The target was a PIN domain-containing protein from Pseudomonadota.

Target sequence: MNEGPRLIVLDTNVVLDILHFDEALTRPLRTALETGILHGAVSEATFGEWTRVLTYPVFRLSPAHQAERSATYRAWCDFFTPPAVTGVARCRDRDDQKFLDLAAGLSIPLVSKDRAVLKLRRRRHPQPLIFSPLDACAWLAGGS

Starting binder sequence: MEGILRLRSEREALRYIRGDPAFVRVLRRRIREVGFDAGLQEAQDAASLQYIRRGISFSRHDFALRIVREVAERIVQ

Modelled complex:
């Protein structure tokens, strides 16, 4: 690690895969976050989505477990006021744009499972770089 | 379930209810069988899992959950 931890923006569904579902595919990302090699970059808006989603009844989380999940992800993250951005890829799902804007503004990758977001990779010079979870694990292994 | 995940307004929800699609029929039956709160929760959980599996944004997810509640409320009115 050359200049401190690597930074990445994780959409909320990826954070769920890592922290709530503990998916095998995302375990390299989880390990990197736990060891401090990788940090999540969040804004108030993106972190707020995480905390709100933890309240969803489908997860059956007590308030104590919600706080635990929130605190765990907070410990893995650095908070940013989103920088002003130009030339950022536009998502068909406008509600996901906050993740794209944050990643583009910080010049770091975004990890997403959303097909609408992943389709943006087909553009000639996409900003930000967009990874599937599998791509993100390969990127970590490559040690850039 | 696919039809209700595409609804974008209360007007569309009313039209959907009038068409009596499979989602609405199942929701009505479950509400009769287990009560409003439990039936609504079952439908919202099913919608949530579909959205999570597809990686769809949580802003659209939140809207879908509100629409499911509105459909359930209109079923009992």
């Amino acid at each position: 690690m050359n200049e401190g931890p690597r930074l990445i923006v994780l959409d909320t569904n990826v954070v769920l895969d890592i922290l709530h579902f503990d998916e095998a595919l995302t375990r390299p990302l989880r390990t990197a976050l736990e060891t401090g090699i990788l940090h999540g970059a969040v804004s108030e808006a993106t972190f707020g989505e995480w905390t709100r989603v933890l309240t969803y009844p489908v997860f059956r989380l007590s308030p104590a477990h919600q706080a635990e999940r929130s605190a765990t992800y907070r410990a893995w993250c650095d908070f940013f006021t989103p920088p002003a951005v130009t030339g950022v890829a536009r998502c068909r799902d406008r509600d996901d744009q906050k993740f794209l804007d944050l990643a583009a503004g910080l010049s770091i990758p975004l990890v997403s499972k959303d097909r609408a977001v992943l389709k943006l990779r087909r553009r000639r010079h996409p900003q930000p770089l967009i990874f599937s979870p599998l791509d993100a694990c390969a990127w970590l292994a490559g040690g850039s | 379930m696919e039809g209700i995940l595409r609804l974008r307004s209360e007007r569309e929800a009313l039209r959907y209810i009038r068409g009596d699609p499979a989602f609405v029929r199942v929701l009505r039956r479950r509400i009769r069988e287990v009560g409003f709160d439990a039936g609504l929760q079952e439908a919202q959980d099913a919608a949530s899992l579909q959205y999570i599996r597809r990686g769809i944004s949580f802003s659209r997810h939140d809207f879908a959950l509100r629409i499911v509640r509105e459909v359930a409320e209109r079923i009992v009115q």

All structures and binding effects here were computed, and experiments might show otherwise.

The first mutant combined L49V, I56P and D62V. Binder Leu49, in helix 4, had rested against target Val58, and the backbone of loop residue Ile56 had hydrogen-bonded to target Asn13. Asp62, in helix 5, had formed a salt bridge with target Arg52 and a hydrogen bond with target Tyr56. Predicted affinity decreased sharply, and no reliable pose emerged. Proline restricts the backbone and valine cannot pair with arginine, but the effects could not be separated.

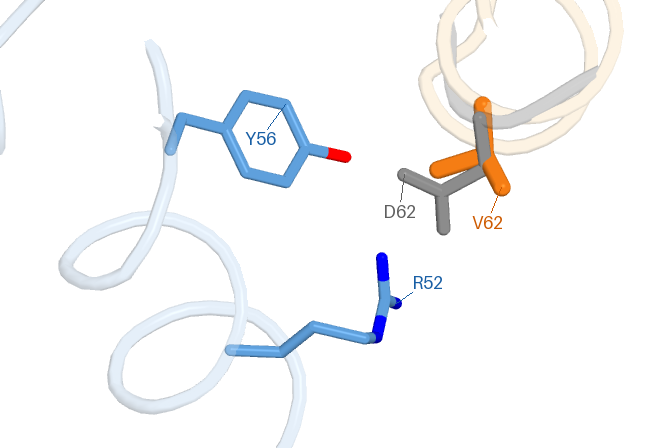
D62V, overlaid on the earlier design's pose, with the old side chain gray, the new one orange, and target Arg52 and Tyr56 blue. These views use one predicted model apiece and draw its polar contacts as dashes; the text counts only contacts that most of the models share.

Next came Q41D, D62E and L65Y. Besides Asp62, these involved Gln41 in helix 4, which had grazed target Pro57 and Arg60, and Leu65 in helix 5, which had grazed target Tyr56. The combination was predicted to be deleterious, and its placement was uncertain. Glutamate kept the charge at position 62, so its extra length or either accompanying replacement may have been responsible.

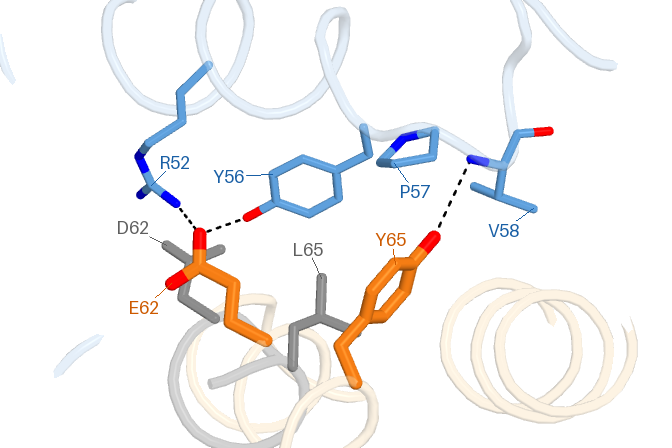
D62E and L65Y with target Arg52, Tyr56, Pro57 and Val58.

I56K put lysine in the binder loop, where isoleucine had bonded to target Asn13 through its backbone. The replacement was predicted to be neutral and was not kept. The bond survived, as main-chain bonds often do when a side chain changes.

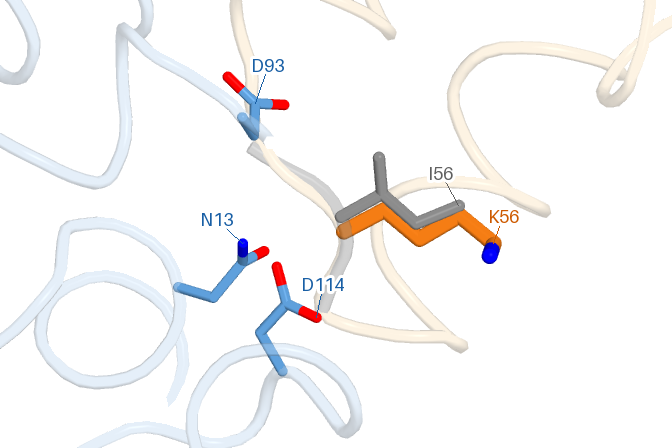
I56K with target Asn13, Asp93 and Asp114.

Q41L, R54Y and R60Y were tried together. Binder Gln41 had lain at the margin, Arg54 in helix 4 had brushed target Lys113 and Asp114, and Arg60 in helix 5 had formed a salt bridge with target Asp93. This mutant was expected to be a much weaker binder and had no dependable pose. Losing positive charge near the target's aspartates was one possible cause.

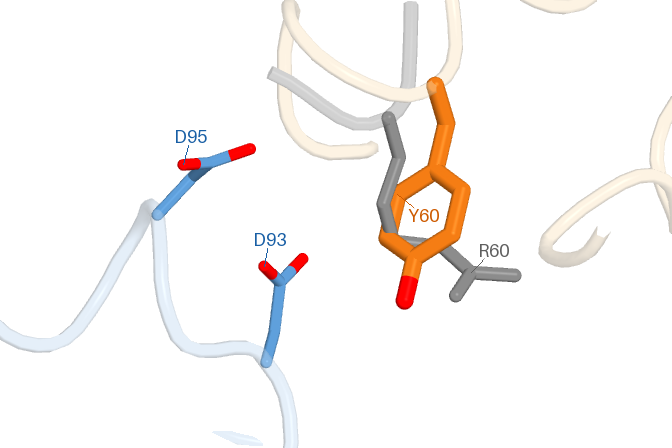
R60Y with target Asp93 and Asp95.

D62I changed only the aspartate that engaged target Arg52 and Tyr56. It was predicted to diminish binding greatly, and the model could not place the binder with confidence. Isoleucine offers neither a charge nor a hydrogen-bond acceptor, which suggested that this site needed polar chemistry.

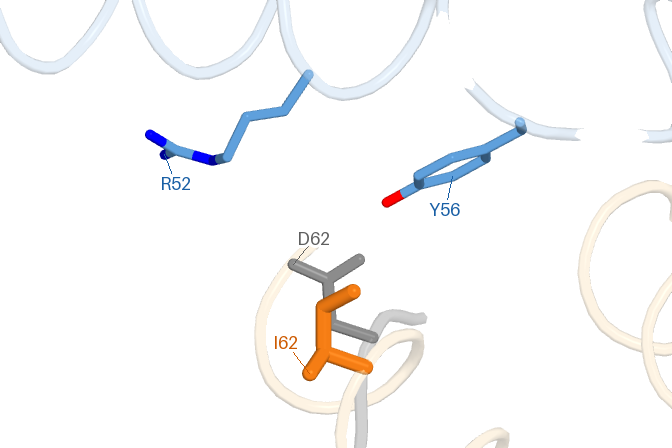
D62I with target Arg52 and Tyr56.

F58M replaced the helix 5 phenylalanine that nestled among target Thr12, Asn13, Leu16, Glu49, Val53 and Tyr56. Predicted affinity was about unchanged, and phenylalanine stayed. Methionine lay against target Glu49, Arg52 and Asp95 instead. Binder Arg53 gained a salt bridge to target Glu23 and a backbone hydrogen bond to target Lys113, while the hydrogen bonds from binder Ile56 and Asp62 disappeared. These gains and losses may have balanced.

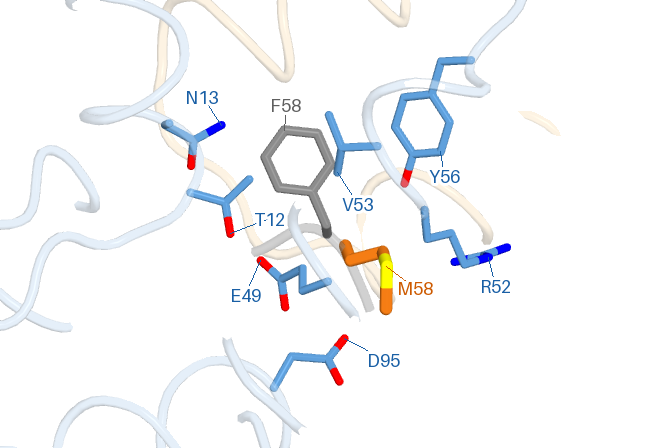
F58M with target Thr12, Asn13, Glu49, Arg52, Val53, Tyr56 and Asp95.

Another mutant carried P21S, Q41E and F58L. Binder Pro21, in helix 3, had made no lasting target contact, Gln41 had been peripheral, and Phe58 had filled the site just described. The mutant was inferior by the score and lacked a trustworthy pose. Leucine may have fitted that site poorly, although the other replacements could have contributed.

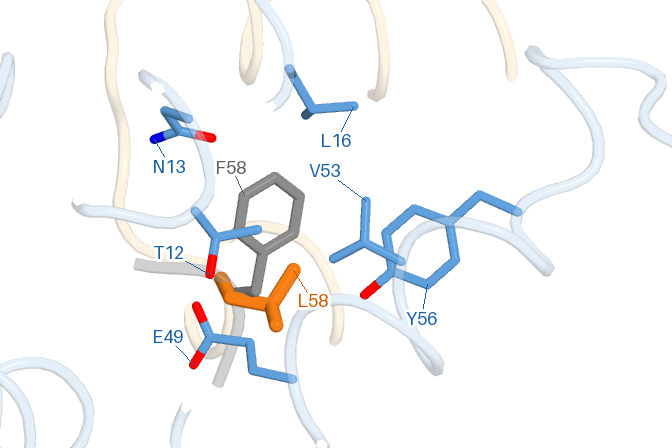
F58L with target Thr12, Asn13, Leu16, Glu49, Val53 and Tyr56.

L49V, now alone, shortened the helix 4 side chain that leaned on target Val58. It was predicted to be beneficial, and this mutant became the best design so far. Valine only skimmed target Val58, while binder Ser57 gained a backbone hydrogen bond to target Asp114. The smaller side chain may have let the nearby loop settle differently.

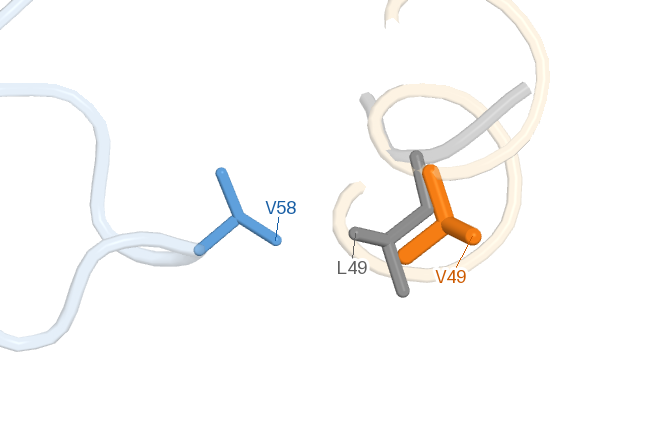
L49V with target Val58.

On that background, I56M changed the loop isoleucine whose backbone bonded to target Asn13. Predicted affinity decreased. That bond persisted and binder Ser59 gained one to target Asp95, but binder Ser57 lost its hydrogen bonds to target Asp96 and Asp114. The side chain at position 56 thus seemed to influence how its neighbors met the target.

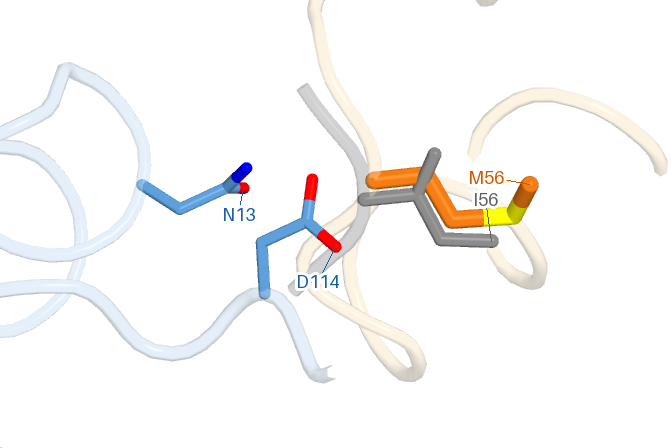
I56M with target Asn13 and Asp114.

Q41A trimmed a glutamine that, in the best design so far, rested on target Pro57. The result was expected to be a weaker binder. Alanine made no stable contact, binder Asp45 lost its packing against target Val58, and the Ser57 backbone bond to target Asp114 vanished. Glutamine probably helped seat helix 4.

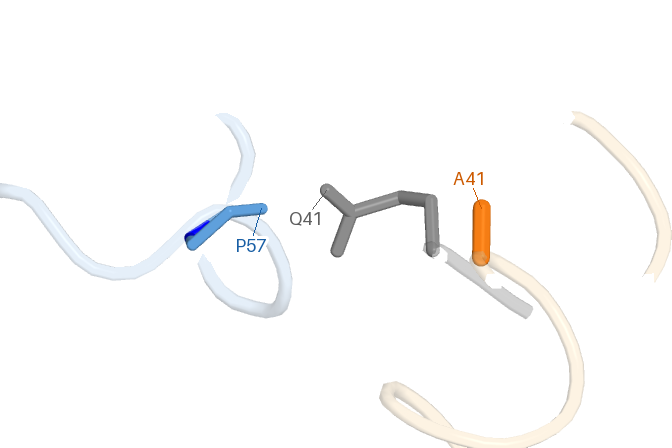
Q41A with target Pro57.

R54L, F58I and R60V followed as a set. Binder Arg54 had been just within reach of target Lys113, Phe58 had occupied its site beside target Val53 and Tyr56, and Arg60 had lain against target Asp93. The set was predicted to be strongly deleterious and yielded no reliable pose. Either the missing ring or the lost positive charges could have mattered.

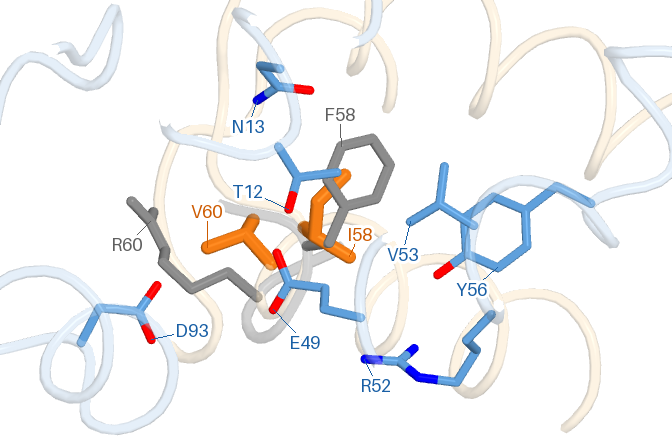
F58I and R60V with target Thr12, Asn13, Glu49, Arg52, Val53, Tyr56 and Asp93.

F58L by itself removed the ring that contacted target Thr12, Asn13, Leu16, Glu49, Val53 and Tyr56. Predicted affinity decreased steeply, and the binding arrangement became uncertain. Since methionine had been tolerated in the starting design, aromaticity did not seem essential. Short, branched leucine perhaps lacked both the reach of phenylalanine and the flexibility of methionine.

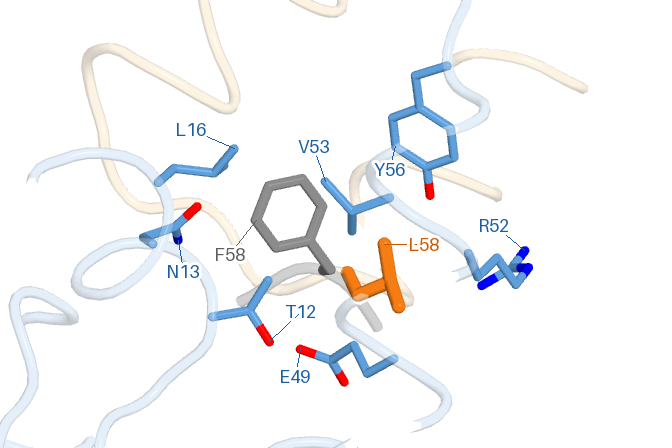
F58L with target Thr12, Asn13, Leu16, Glu49, Arg52, Val53 and Tyr56.

H61R exchanged the helix 5 histidine that lay against target Tyr56. This mutant was far inferior by the score, with no convincing pose. A long, charged side chain may have suited the tyrosine poorly, especially with target Arg52 nearby.

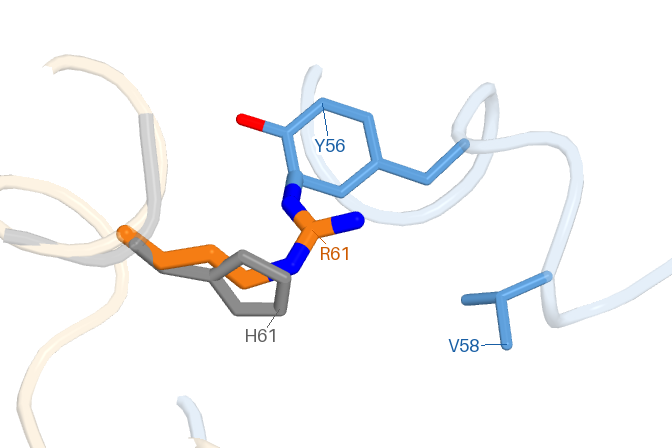
H61R with target Tyr56 and Val58.

Q41M placed methionine where glutamine had met target Pro57. It was predicted to diminish binding, and no pose was well supported. With alanine also disfavored, the polar amide may have mattered as well as length, though the contacts did not show how.

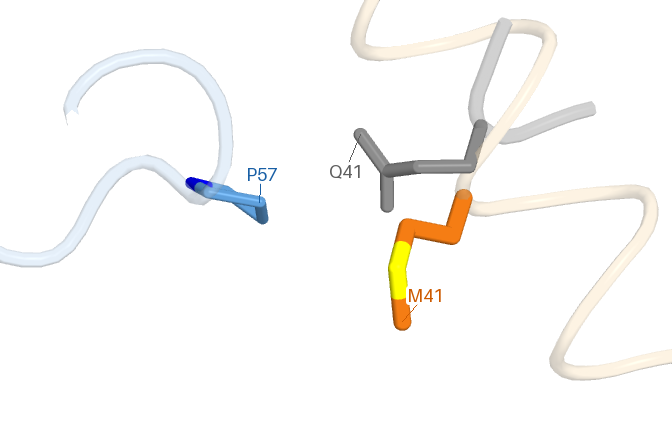
Q41M with target Pro57.

The next mutant brought together I52D, R54K and I56V. Binder Ile52, in helix 4, had packed against target Phe21 and Phe59, Arg54 had brushed target Lys113, and the Ile56 backbone had bonded to target Asn13. It was expected to be a far weaker binder and could not be placed reliably. Putting a charge against the phenylalanines was a plausible cause, but was not tested alone.

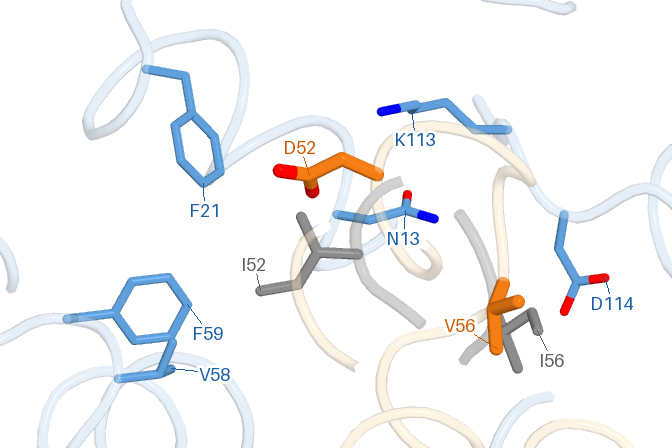
I52D and I56V with target Asn13, Phe21, Val58, Phe59, Lys113 and Asp114.

Q50W introduced tryptophan at a helix 4 position with no persistent target contact. It was predicted to boost binding greatly and joined L49V in the best design so far. Tryptophan made no steady contact either, but binder Arg60 gained a salt bridge to target Asp114. The benefit was presumably indirect, perhaps through packing within the binder, and the contacts did not fully explain its size.

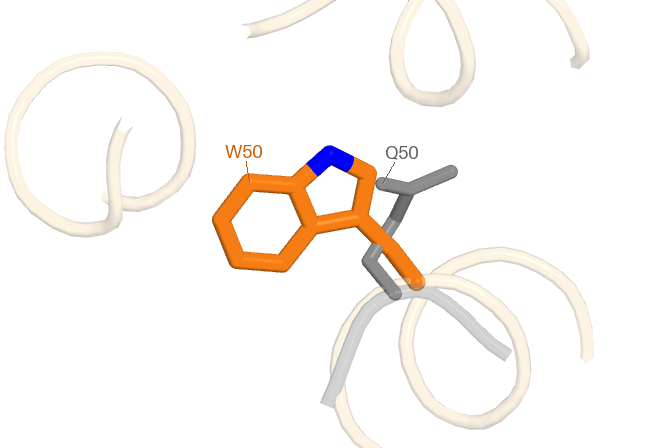
Q50W, with no target residue near enough to be drawn.

A13L, I56K and H61L were then added. Binder Ala13, in helix 2, had lacked regular target contact, the Ile56 backbone had bonded to target Asn13, and His61 had rested on target Tyr56. Predicted affinity increased, and all three replacements were carried forward. Leu13 remained out of contact, Leu61 kept the tyrosine packing, and Lys56 kept the backbone bond while adding a salt bridge to target Asp114. Binder Ser57 lost its bonds to target Asp96 and Asp114, and Phe58 lost touch with target Leu16. The new charge pair may have helped, but I56K alone had been neutral earlier, so no single replacement could be credited.

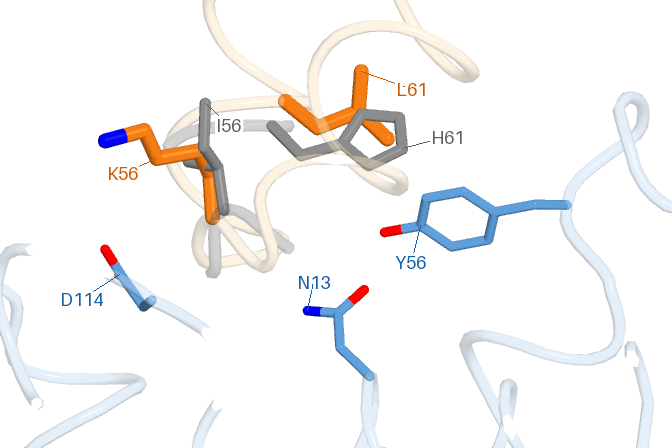
I56K and H61L with target Asn13, Tyr56 and Asp114.

I52Q, S57H and L61Y altered the isoleucine against target Phe21 and Phe59, the loop serine hydrogen-bonded to target Asp93, and the leucine on target Tyr56. Together they were predicted to be highly deleterious, leaving the pose unresolved. Added polarity at position 52 or added bulk at 57 or 61 might have been responsible.

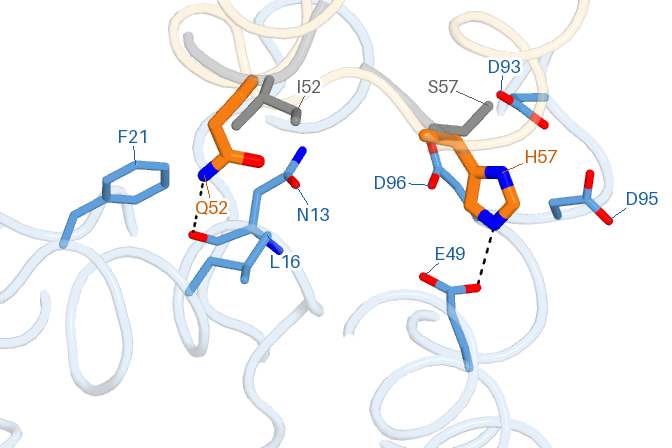
I52Q and S57H with target Asn13, Leu16, Phe21, Glu49, Asp93, Asp95 and Asp96.

S57F replaced only the serine that bonded to target Asp93. Predicted affinity decreased greatly. The ring contacted target Asp11, Asp96, Phe99 and Val117, and its backbone bonded to target Asp114. Binder Phe58 regained target Leu16, Ser59 bonded to target Asp96, and Arg60 paired with target Asp93, but Lys56 lost its salt bridge. The added contacts apparently could not offset losing that bridge and the serine hydroxyl while setting a nonpolar ring among carboxylates.

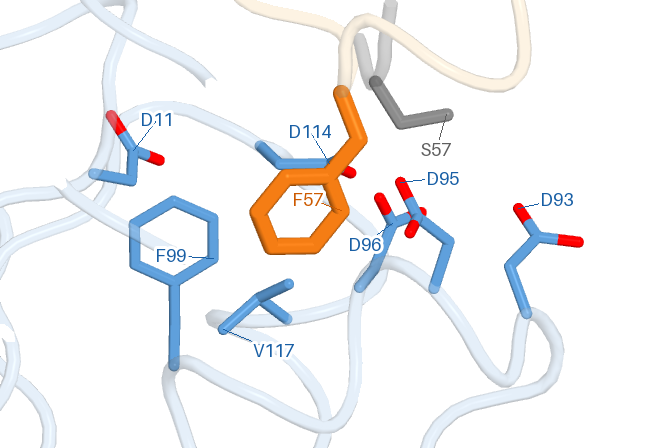
S57F with target Asp11, Asp93, Asp95, Asp96, Phe99, Asp114 and Val117.

The best design overall carried A13L, L49V, Q50W, I56K and H61L. It had a confidently modelled interface and was expected to be a much stronger binder than the starting design.

Final sequence: MEGILRLRSERELLRYIRGDPAFVRVLRRRIREVGFDAGLQEAQDAASVWYIRRGKSFSRLDFALRIVREVAERIVQ

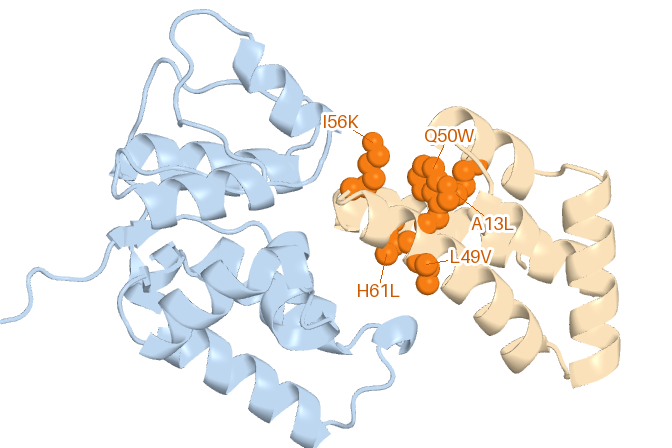
The final complex, with the target pale blue, the binder pale orange, and side chains that differ from the start shown as orange spheres.

The predictions favored an interface carried by binder helices 4 and 5 and the loop between them. Its nonpolar side used Ile52 against target Phe21 and Phe59, Phe58 against target Thr12, Asn13, Val53 and Tyr56, and Leu61 on target Tyr56. Binder Asp45 and Ser48 covered target Val58, with Asp45 also pairing with target Arg60.

On the polar side, the models favored Asp62 for target Arg52 and Tyr56, small hydroxyl side chains at 57 and 59 near target Asp93 and Asp95, and a loop whose Gly55 and Lys56 backbones reached target Asn13. Lysine at 56 also complemented target Asp114. Glutamine was preferred at 41, and valine at 49 and tryptophan at 50 helped despite little or no direct contact.

Single replacements argued against alanine or methionine at 41, methionine at 56, phenylalanine at 57, leucine at 58, arginine at 61 and isoleucine at 62. The predictions also disfavored polar residues at 52 and loss of the binder's Arg60, though that evidence came only from combined replacements.